Client: The target is a BTB/POZ domain protein from Botryosphaeriaceae.

Target sequence: MSVDPCDDPIAPLLEVVRSHFNSETFSDVDVVCANDDAYKCHRLVLSQSPVLAKALDPQLGFKESTRGVIELNNDDPSAVKAMLEFLYTFDYTDPNGADYSKILLFDAEMYALGEIYAISSLKKLAKKRFQDMFERPLDGHIIAPAIRAIYDTTPETDRGLRDVVVASCKPRIRSLLKDDDFNEMMDNVGPFGKDLLLYKDDYTFIPVEEFQRRQKNGTRLLMRVSYCITELRPESR

Starting minibinder: MREEYKEFKAAVLAKGRITADELEALLRKYLGDELGDEIFRKLIRTHKRTEYNGTMNASYIAKLFQAHLLARR

In silico complex, binder last:
């Protein structure tokens, strides 16, 4: 249903939730980070995570429910803050300014947290932010740390971020392999190399005029152009 | 039980990268066969995470362990 933002009947509720980020008002649980940073939270809001909901379920009797404290000692404090911000505002603030390598790493970390805490909407936002970074060609030394991170924090069956980096890197792979950091990453992250080899290249029959135009623009194509004269068939495998 | 979890996490993190066999052994060592096997199956159930040359990132495994403790107890 599409509504004008001023007339959206859910907007007042979302504003109330947003305004309670780290607020003592109605707070009934504290989230404590490894560096002892603490956030005043609300169990109803945290229950967007099934993982946190179970920790706080009074019928299960966990100490988190009875004490009103959740300790997240194995997660980076900046990532915990961003996850909590997301649960209240449905967005998060990247702490890294304009450092593209750190931005990619942070979004990959937020994707992993979304998986770990079963917050699928956080995974989707983190993927969107990560993917948007590739609207421009990034240098290999910027991308390589992000590839290491996503292959260390996602299973083979989770294609969300892996498909983004494979699709972005495959067309430029010869250039990227000239970067020392990217080359070293390729030596250490074998699954990325395998994914590149398995990535479906776009090869189709195209008119000779279009092929010549792409060659003039420096676009490299692997095509069976001569076959198009007598029999035109799309190839697919 | 709380001390056992801290010791397990420290042992995992010390490895940097960990094989599934090493993870199983550490879980059994610190949590006993029954609980250790239960947690091992849950951590590995969705296929080996981030495996390369038969190893997984230990820091990520520690995060998975923390999340499983929260969801279970």
């Amino acid at each position: 249903m599409s509504v004008d933002p001023c007339d959206d009947p859910i907007a007042p509720l979302l504003e109330v939730v947003r305004s309670h980020f780290n607020s003592e008002t109605f707070s009934d649980v504290d989230v404590v980070c490894a560096n002892d940073d603490a956030y005043k939270c609300h169990r109803l809001v945290l229950s967007q995570s099934p993982v946190l909901a179970k920790a706080l379920d009074p019928q299960l009797g966990f100490k988190e429910s009875t004490r009103g404290v959740i300790e997240l000692n194995n997660d980076d404090p900046s990532a915990v803050k961003a996850m909590l911000e997301f649960l209240y505002t449905f967005d998060y603030t990247d702490p890294n300014g304009a450092d593209y390598s750190k931005i990619l790493l942070f979004d990959a970390e937020m994707y992993a947290l979304g998986e770990i805490y079963a917050i699928s909407s956080l995974k989707k936002l983190a993927k969107k932010r990560f993917q948007d970074m590739f609207e421009r060609p990034l240098d290999g030394h910027i991308i390589a740390p992000a590839i290491r991170a996503i292959y260390d924090t996602t299973p083979e069956t989770d294609r969300g971020l892996r498909d983004v980096v494979v699709a972005s890197c495959k067309p430029r792979i010869r250039s990227l392999l000239k970067d020392d950091d990217f080359n070293e990453m390729m030596d250490n992250v074998g699954p990325f190399g395998k994914d590149l080899l398995l990535y479906k290249d776009d090869y189709t029959f195209i008119p000779v005029e279009e092929f010549q135009r792409r060659q003039k623009n420096g676009t490299r194509l692997l095509m069976r152009v001569s076959y198009c004269i007598t029999e035109l068939r799309p190839e697919s495998r | 039980m709380r001390e056992e979890y801290k010791e397990f996490k420290a042992a995992v993190l010390a490895k940097g990268r960990i094989t599934a066999d090493e993870l199983e052994a550490l879980l059994r060592k610190y949590l006993g066969d029954e609980l250790g096997d239960e947690i091992f199956r849950k951590l590995i159930r969705t296929h080996k995470r981030t495996e390369y040359n038969g190893t997984m990132n230990a820091s990520y495994i520690a995060k998975l362990f923390q999340a499983h403790l929260l969801a279970r107890r």

Consultant: All structures and binding outcomes here are computed, not measured.

Client: The first variant puts arginine in place of binder Tyr52, which rests on target Pro191, and serine in place of Arg72, which grazes target Phe62. Is that enhancing, neutral or detrimental?

Consultant: Neutral, by prediction, so neither is kept. Arg52 forms a salt bridge with target Asp152, hydrogen-bonds to the Asn188 backbone and meets Val189, while Ser72 has no lasting contact. Gains and losses may cancel.

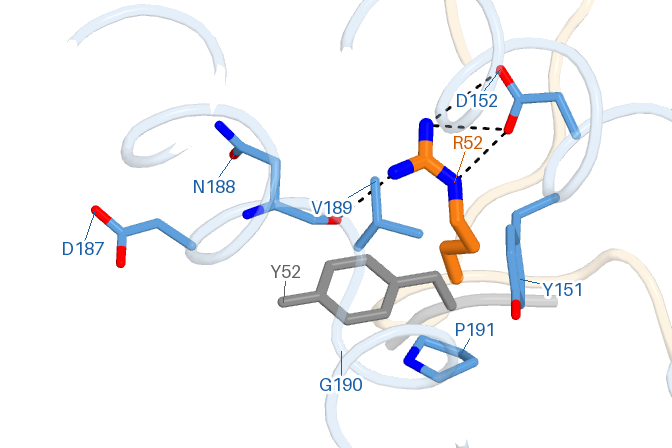
Arginine in place of Tyr52 near target Asp152, Asn188 and Val189, with the old side chain gray, the new orange and target residues blue. In every panel, a dashed line is a polar contact in that particular model; the discussion ignores those that don't recur across predictions.

Client: Binder Thr50 lies against target Asp152, Thr153 and Thr154, and Arg73 against target Phe62. Which way does binding move with serine and glutamate in their respective places?

Consultant: Predicted binding stays flat, and the start remains the running best. Both new residues only brush the target, but binder Arg72 picks up target Phe62 and Glu64, perhaps compensating.

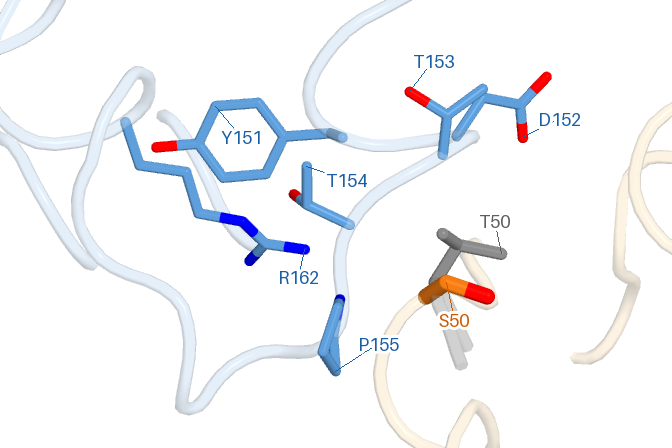
Serine in place of Thr50, with target Asp152, Thr154 and Pro155.

Client: Binder Lys9 hydrogen-bonds to target Asn74. Does glycine in its place, with serine again replacing Arg72, compromise recognition?

Consultant: No, predicted recognition improves, and both mutations carry forward. Gly9 and Ser72 contribute little contact, but the backbone of binder Ala62 now bonds to target Asn74, and binder Lys6 pairs with target Glu71. Removing the lysine may let Asn74 settle closer, though neither mutation is isolated.

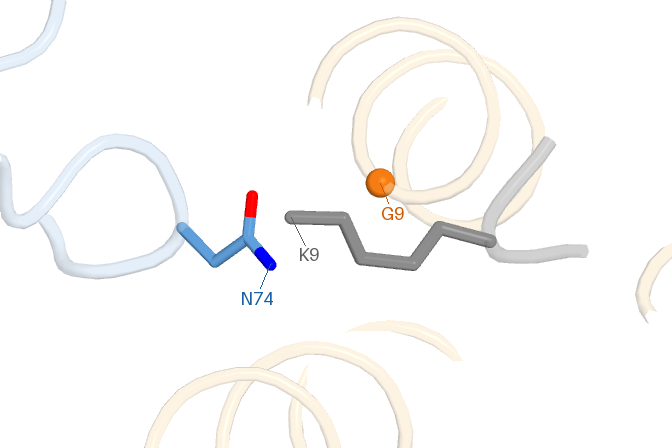
Glycine in place of Lys9, beside target Asn74.

Client: Binder Leu13 and Ala62 both press on target Asn74. Would isoleucine in place of Leu13 and glutamate in place of Ala62 bind less well than the running best?

Consultant: Yes, far less well in the prediction. Ile13 loses contact, and Glu62 only skims Asn74, without the backbone bond. This snug spot probably tolerates little reshaping.

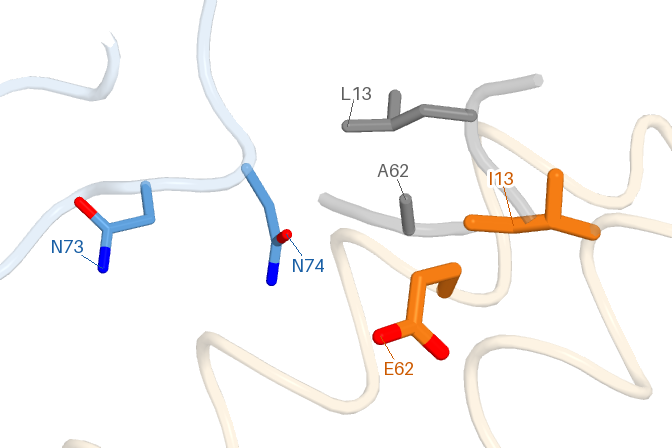
Isoleucine in place of Leu13 and glutamate in place of Ala62, near target Asn73 and Asn74.

Client: Binder Gln66 hydrogen-bonds to target Asp75, Tyr117 and the backbone of Asn73 and Asn74, while Leu70 sits on target Val51 and Ala55. Is leucine in place of Gln66, with valine in place of Leu70, favourable?

Consultant: No, it is predicted to be strongly unfavourable, with no reliable binding arrangement. Leucine cannot make the amide's hydrogen bonds, and valine has less reach; either could be responsible.

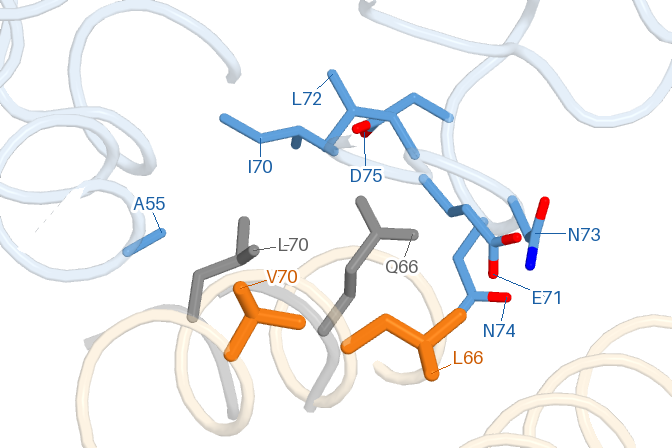
Leucine in place of Gln66 and valine in place of Leu70, overlaid on the earlier pose near target Ala55, Asn74 and Asp75.

Client: Take methionine in place of that Gln66, and aspartate in place of Ala71, which grazes target Val51 and Lys54. Is affinity lost or gained?

Consultant: Predicted affinity falls sharply, and the binder's placement is uncertain. Methionine approximates glutamine's size without its amide, again suggesting that polarity matters, although Asp71 may also hurt.

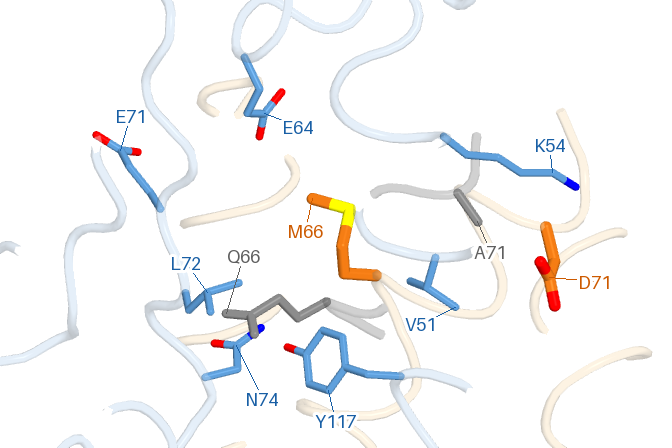
Methionine in place of Gln66 and aspartate in place of Ala71, with target Val51, Lys54, Asn74 and Tyr117.

Client: Binder Tyr52 now contacts target Tyr151, Asp152 and Val189, and Lys63 leans on target Ile116. How would you classify arginine in place of Tyr52 with glutamine in place of Lys63?

Consultant: Enhancing, by prediction; this becomes the running best. Arg52 again engages target Asp152, Asn188 and Val189. Gln63 keeps Ile116 and adds a hydrogen bond to target Asp75. Arg52 appeared in a neutral variant earlier, so Gln63 may matter more, but the backgrounds differ.

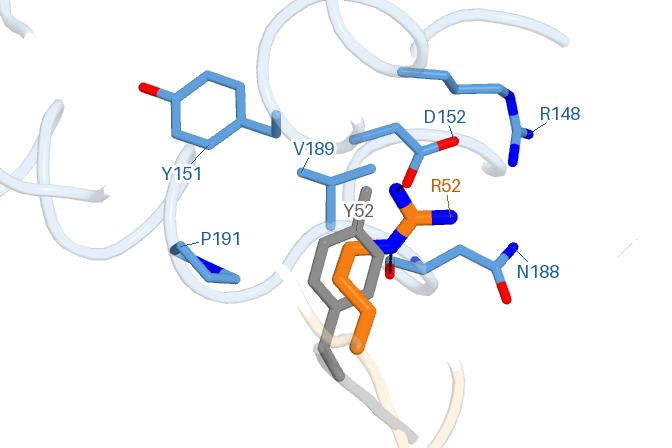
Arginine in place of Tyr52, among target Tyr151, Asp152, Asn188 and Val189.

Client: Binder Arg17 forms a salt bridge with target Asp152, and Arg73 contacts target Lys54, Ala55 and Leu60. Where does binding go with glutamine in place of Arg17 and aspartate in place of Arg73?

Consultant: Steeply downward, as modelled. Gln17 retains only a hydrogen bond to Asp152, Asp73 merely brushes target Phe62, and binder Leu70 leaves target Val51 and Tyr117. Both ends of the interface seem to loosen.

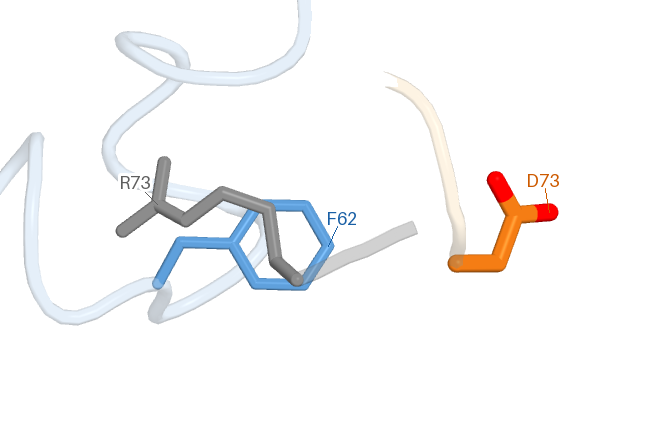
Aspartate in place of Arg73 near target Phe62, with the old binder overlaid on the new pose.

Client: Binder Leu64 rests against target Ile116. Is recognition compromised by alanine in its place, plus lysine in place of the lightly touching Ala71?

Consultant: Yes, severely in the prediction. The binder sits differently, and neither new residue holds the target. Losing leucine's hydrophobic bulk or adding a long charged chain could explain the shift.

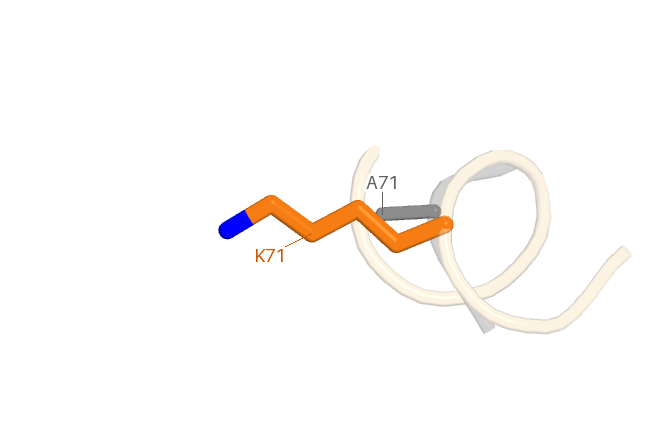
Lysine in place of Ala71, with the old binder overlaid on the new pose and no target residue near enough to draw.

Client: Binder Ala62 adjoins target Asn74, and Gln63 contacts target Asp75 and Ile116. Would methionine in place of Ala62 and glutamate in place of Gln63 bind less well?

Consultant: Yes, much less well by computation, with no convincing docked position. Methionine probably crowds Asn74, and glutamate would face the like charge of Asp75.

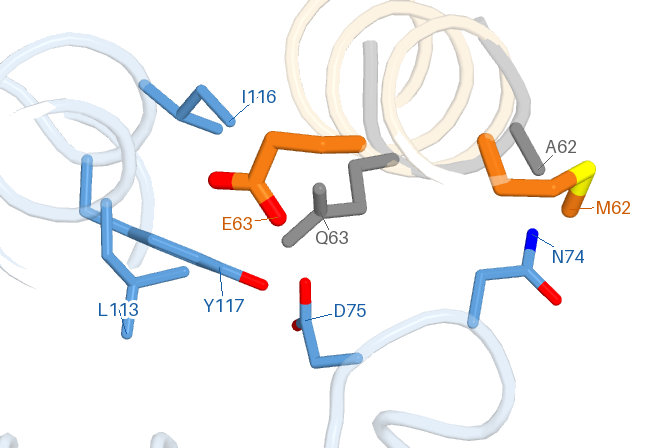
Methionine in place of Ala62 and glutamate in place of Gln63, overlaid on the earlier pose near target Asn74, Asp75 and Ile116.

Client: Binder Arg49 lies on target Pro155, and Met56 skims target Asp152. Is glutamate in place of Arg49, with alanine in place of Met56, favourable?

Consultant: Yes, it is predicted to be favourable, and both join the running best. Glu49 still lies on Pro155, and Ala56 has no persistent partner. These contacts don't explain the gain.

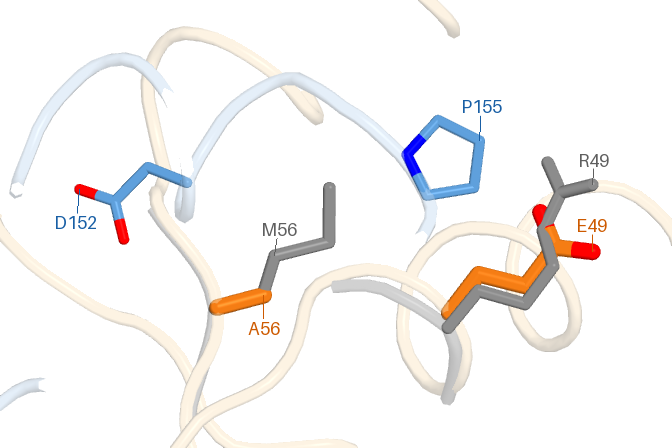
Glutamate in place of Arg49 and alanine in place of Met56, with target Asp152 and Pro155.

Client: Consider aspartate in place of that Glu49, and asparagine in place of Ala67, which lightly touches target Val51 and Ile116. Does the variant lose or gain affinity?

Consultant: It loses heavily in the prediction, and no dependable complex emerges. Aspartate may be too short to cover target Pro155 as arginine and glutamate do, or asparagine may suit its hydrophobic neighbours poorly.

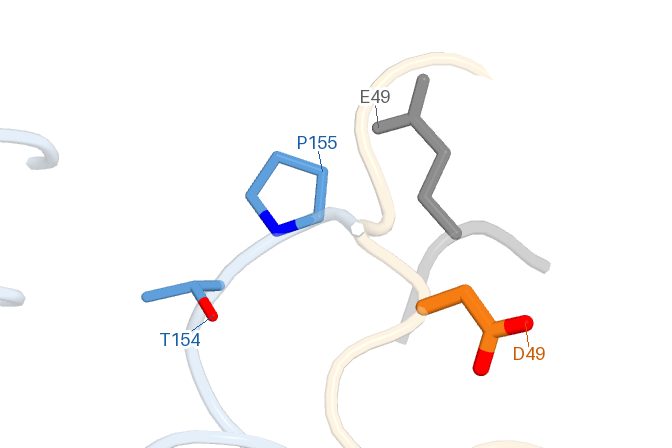
Aspartate in place of Glu49, overlaid on the earlier pose near target Thr154 and Pro155.

Client: Binder Lys6 pairs with target Glu71, and Gln66 has its hydrogen bonds around target Asn74. Is isoleucine in place of Lys6, with phenylalanine in place of Gln66, enhancing, neutral or detrimental?

Consultant: Highly detrimental, as computed. The salt bridge disappears, and Phe66 touches Asn74 without hydrogen bonding. Three nonpolar replacements now point to a need for the amide, though each comes with a second mutation.

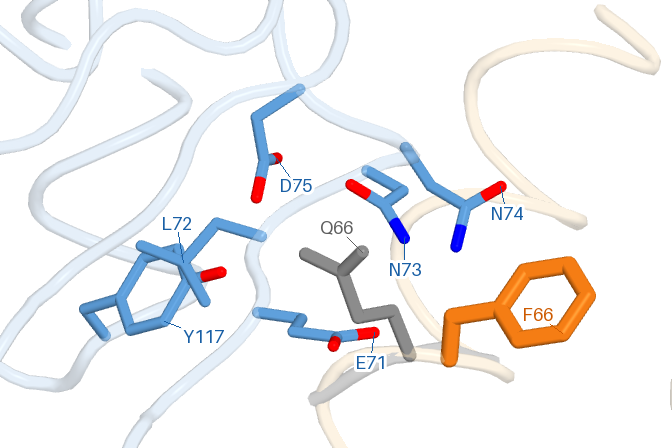
Phenylalanine in place of Gln66, with target Asn73, Asn74, Asp75 and Tyr117.

Client: Binder Thr50 touches target Asp152, and Asn57 hydrogen-bonds to it. Which way does binding move with tryptophan in place of Thr50 and phenylalanine in place of Asn57?

Consultant: Far downward in the prediction, leaving no trustworthy pose. Two large rings probably crowd the aspartate while removing a polar partner.

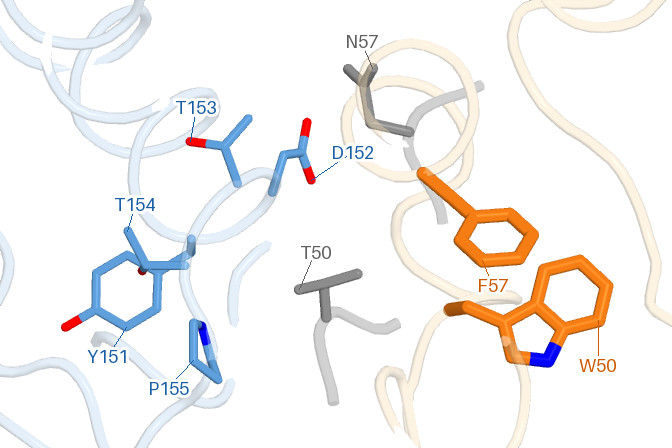
Tryptophan in place of Thr50 and phenylalanine in place of Asn57, overlaid on the earlier pose around target Asp152.

Client: Binder Leu13 meets target Asn74, and Gln63 bonds to target Asp75. Do phenylalanine in place of Leu13 and valine in place of Gln63 compromise recognition?

Consultant: Yes, predicted recognition suffers greatly, and the binding position is unresolved. The ring may not fit beside Asn74, and valine's side chain cannot hydrogen-bond to Asp75.

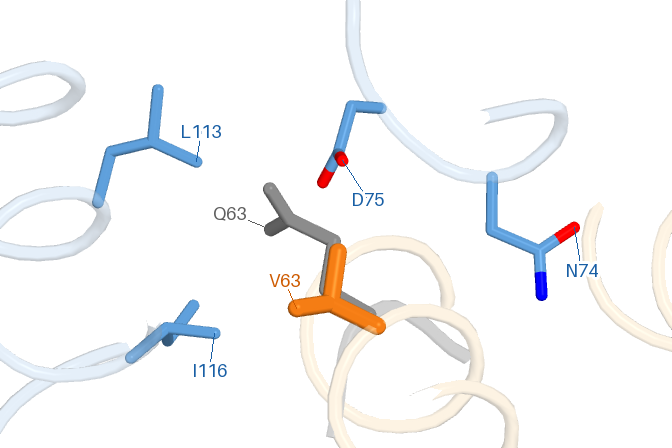
Valine in place of Gln63, overlaid on the earlier pose near target Asp75 and Ile116.

Client: Which design is best overall?

Consultant: The one carrying Gly9, Glu49, Arg52, Ala56, Gln63 and Ser72. It is predicted to bind far better than the start, with a confidently modelled interface.

Final sequence: MREEYKEFGAAVLAKGRITADELEALLRKYLGDELGDEIFRKLIRTHKETERNGTANASYIAQLFQAHLLASR

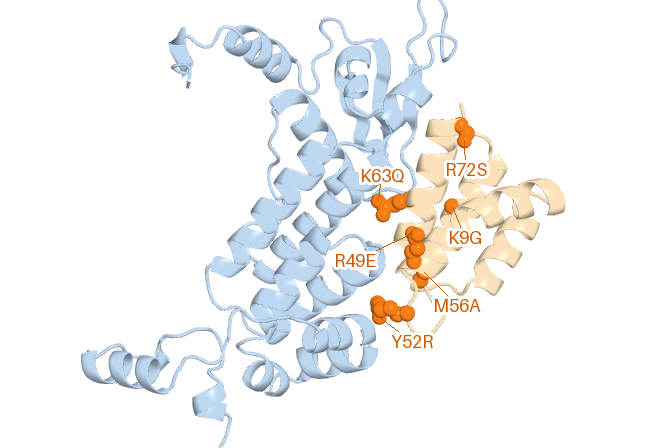
The final complex, with the target pale blue, the binder pale orange and the changed side chains as orange spheres.

Client: What does this target want from a binder?

Consultant: The predictions favor two polar anchors, though paired mutations leave individual roles inferred. Around target Asn74 and Asp75, they favor binder glutamines at 63 and 66, small residues at 9 and 62, leucine at 13, and Lys6 reaching target Glu71. Around target Asp152, they favor binder Arg17 and Arg52 for charge pairing, with compact, polar Thr50 and Asn57.

Binder Tyr60 covers target Ile116, Leu70 covers target Val51 and Ala55, and Arg73 reaches target Leu60. The predictions argue against nonpolar replacements for the glutamines, bulky groups crowding either anchor, negative charge facing target Asp75, and trimming binder Leu64 or Leu70.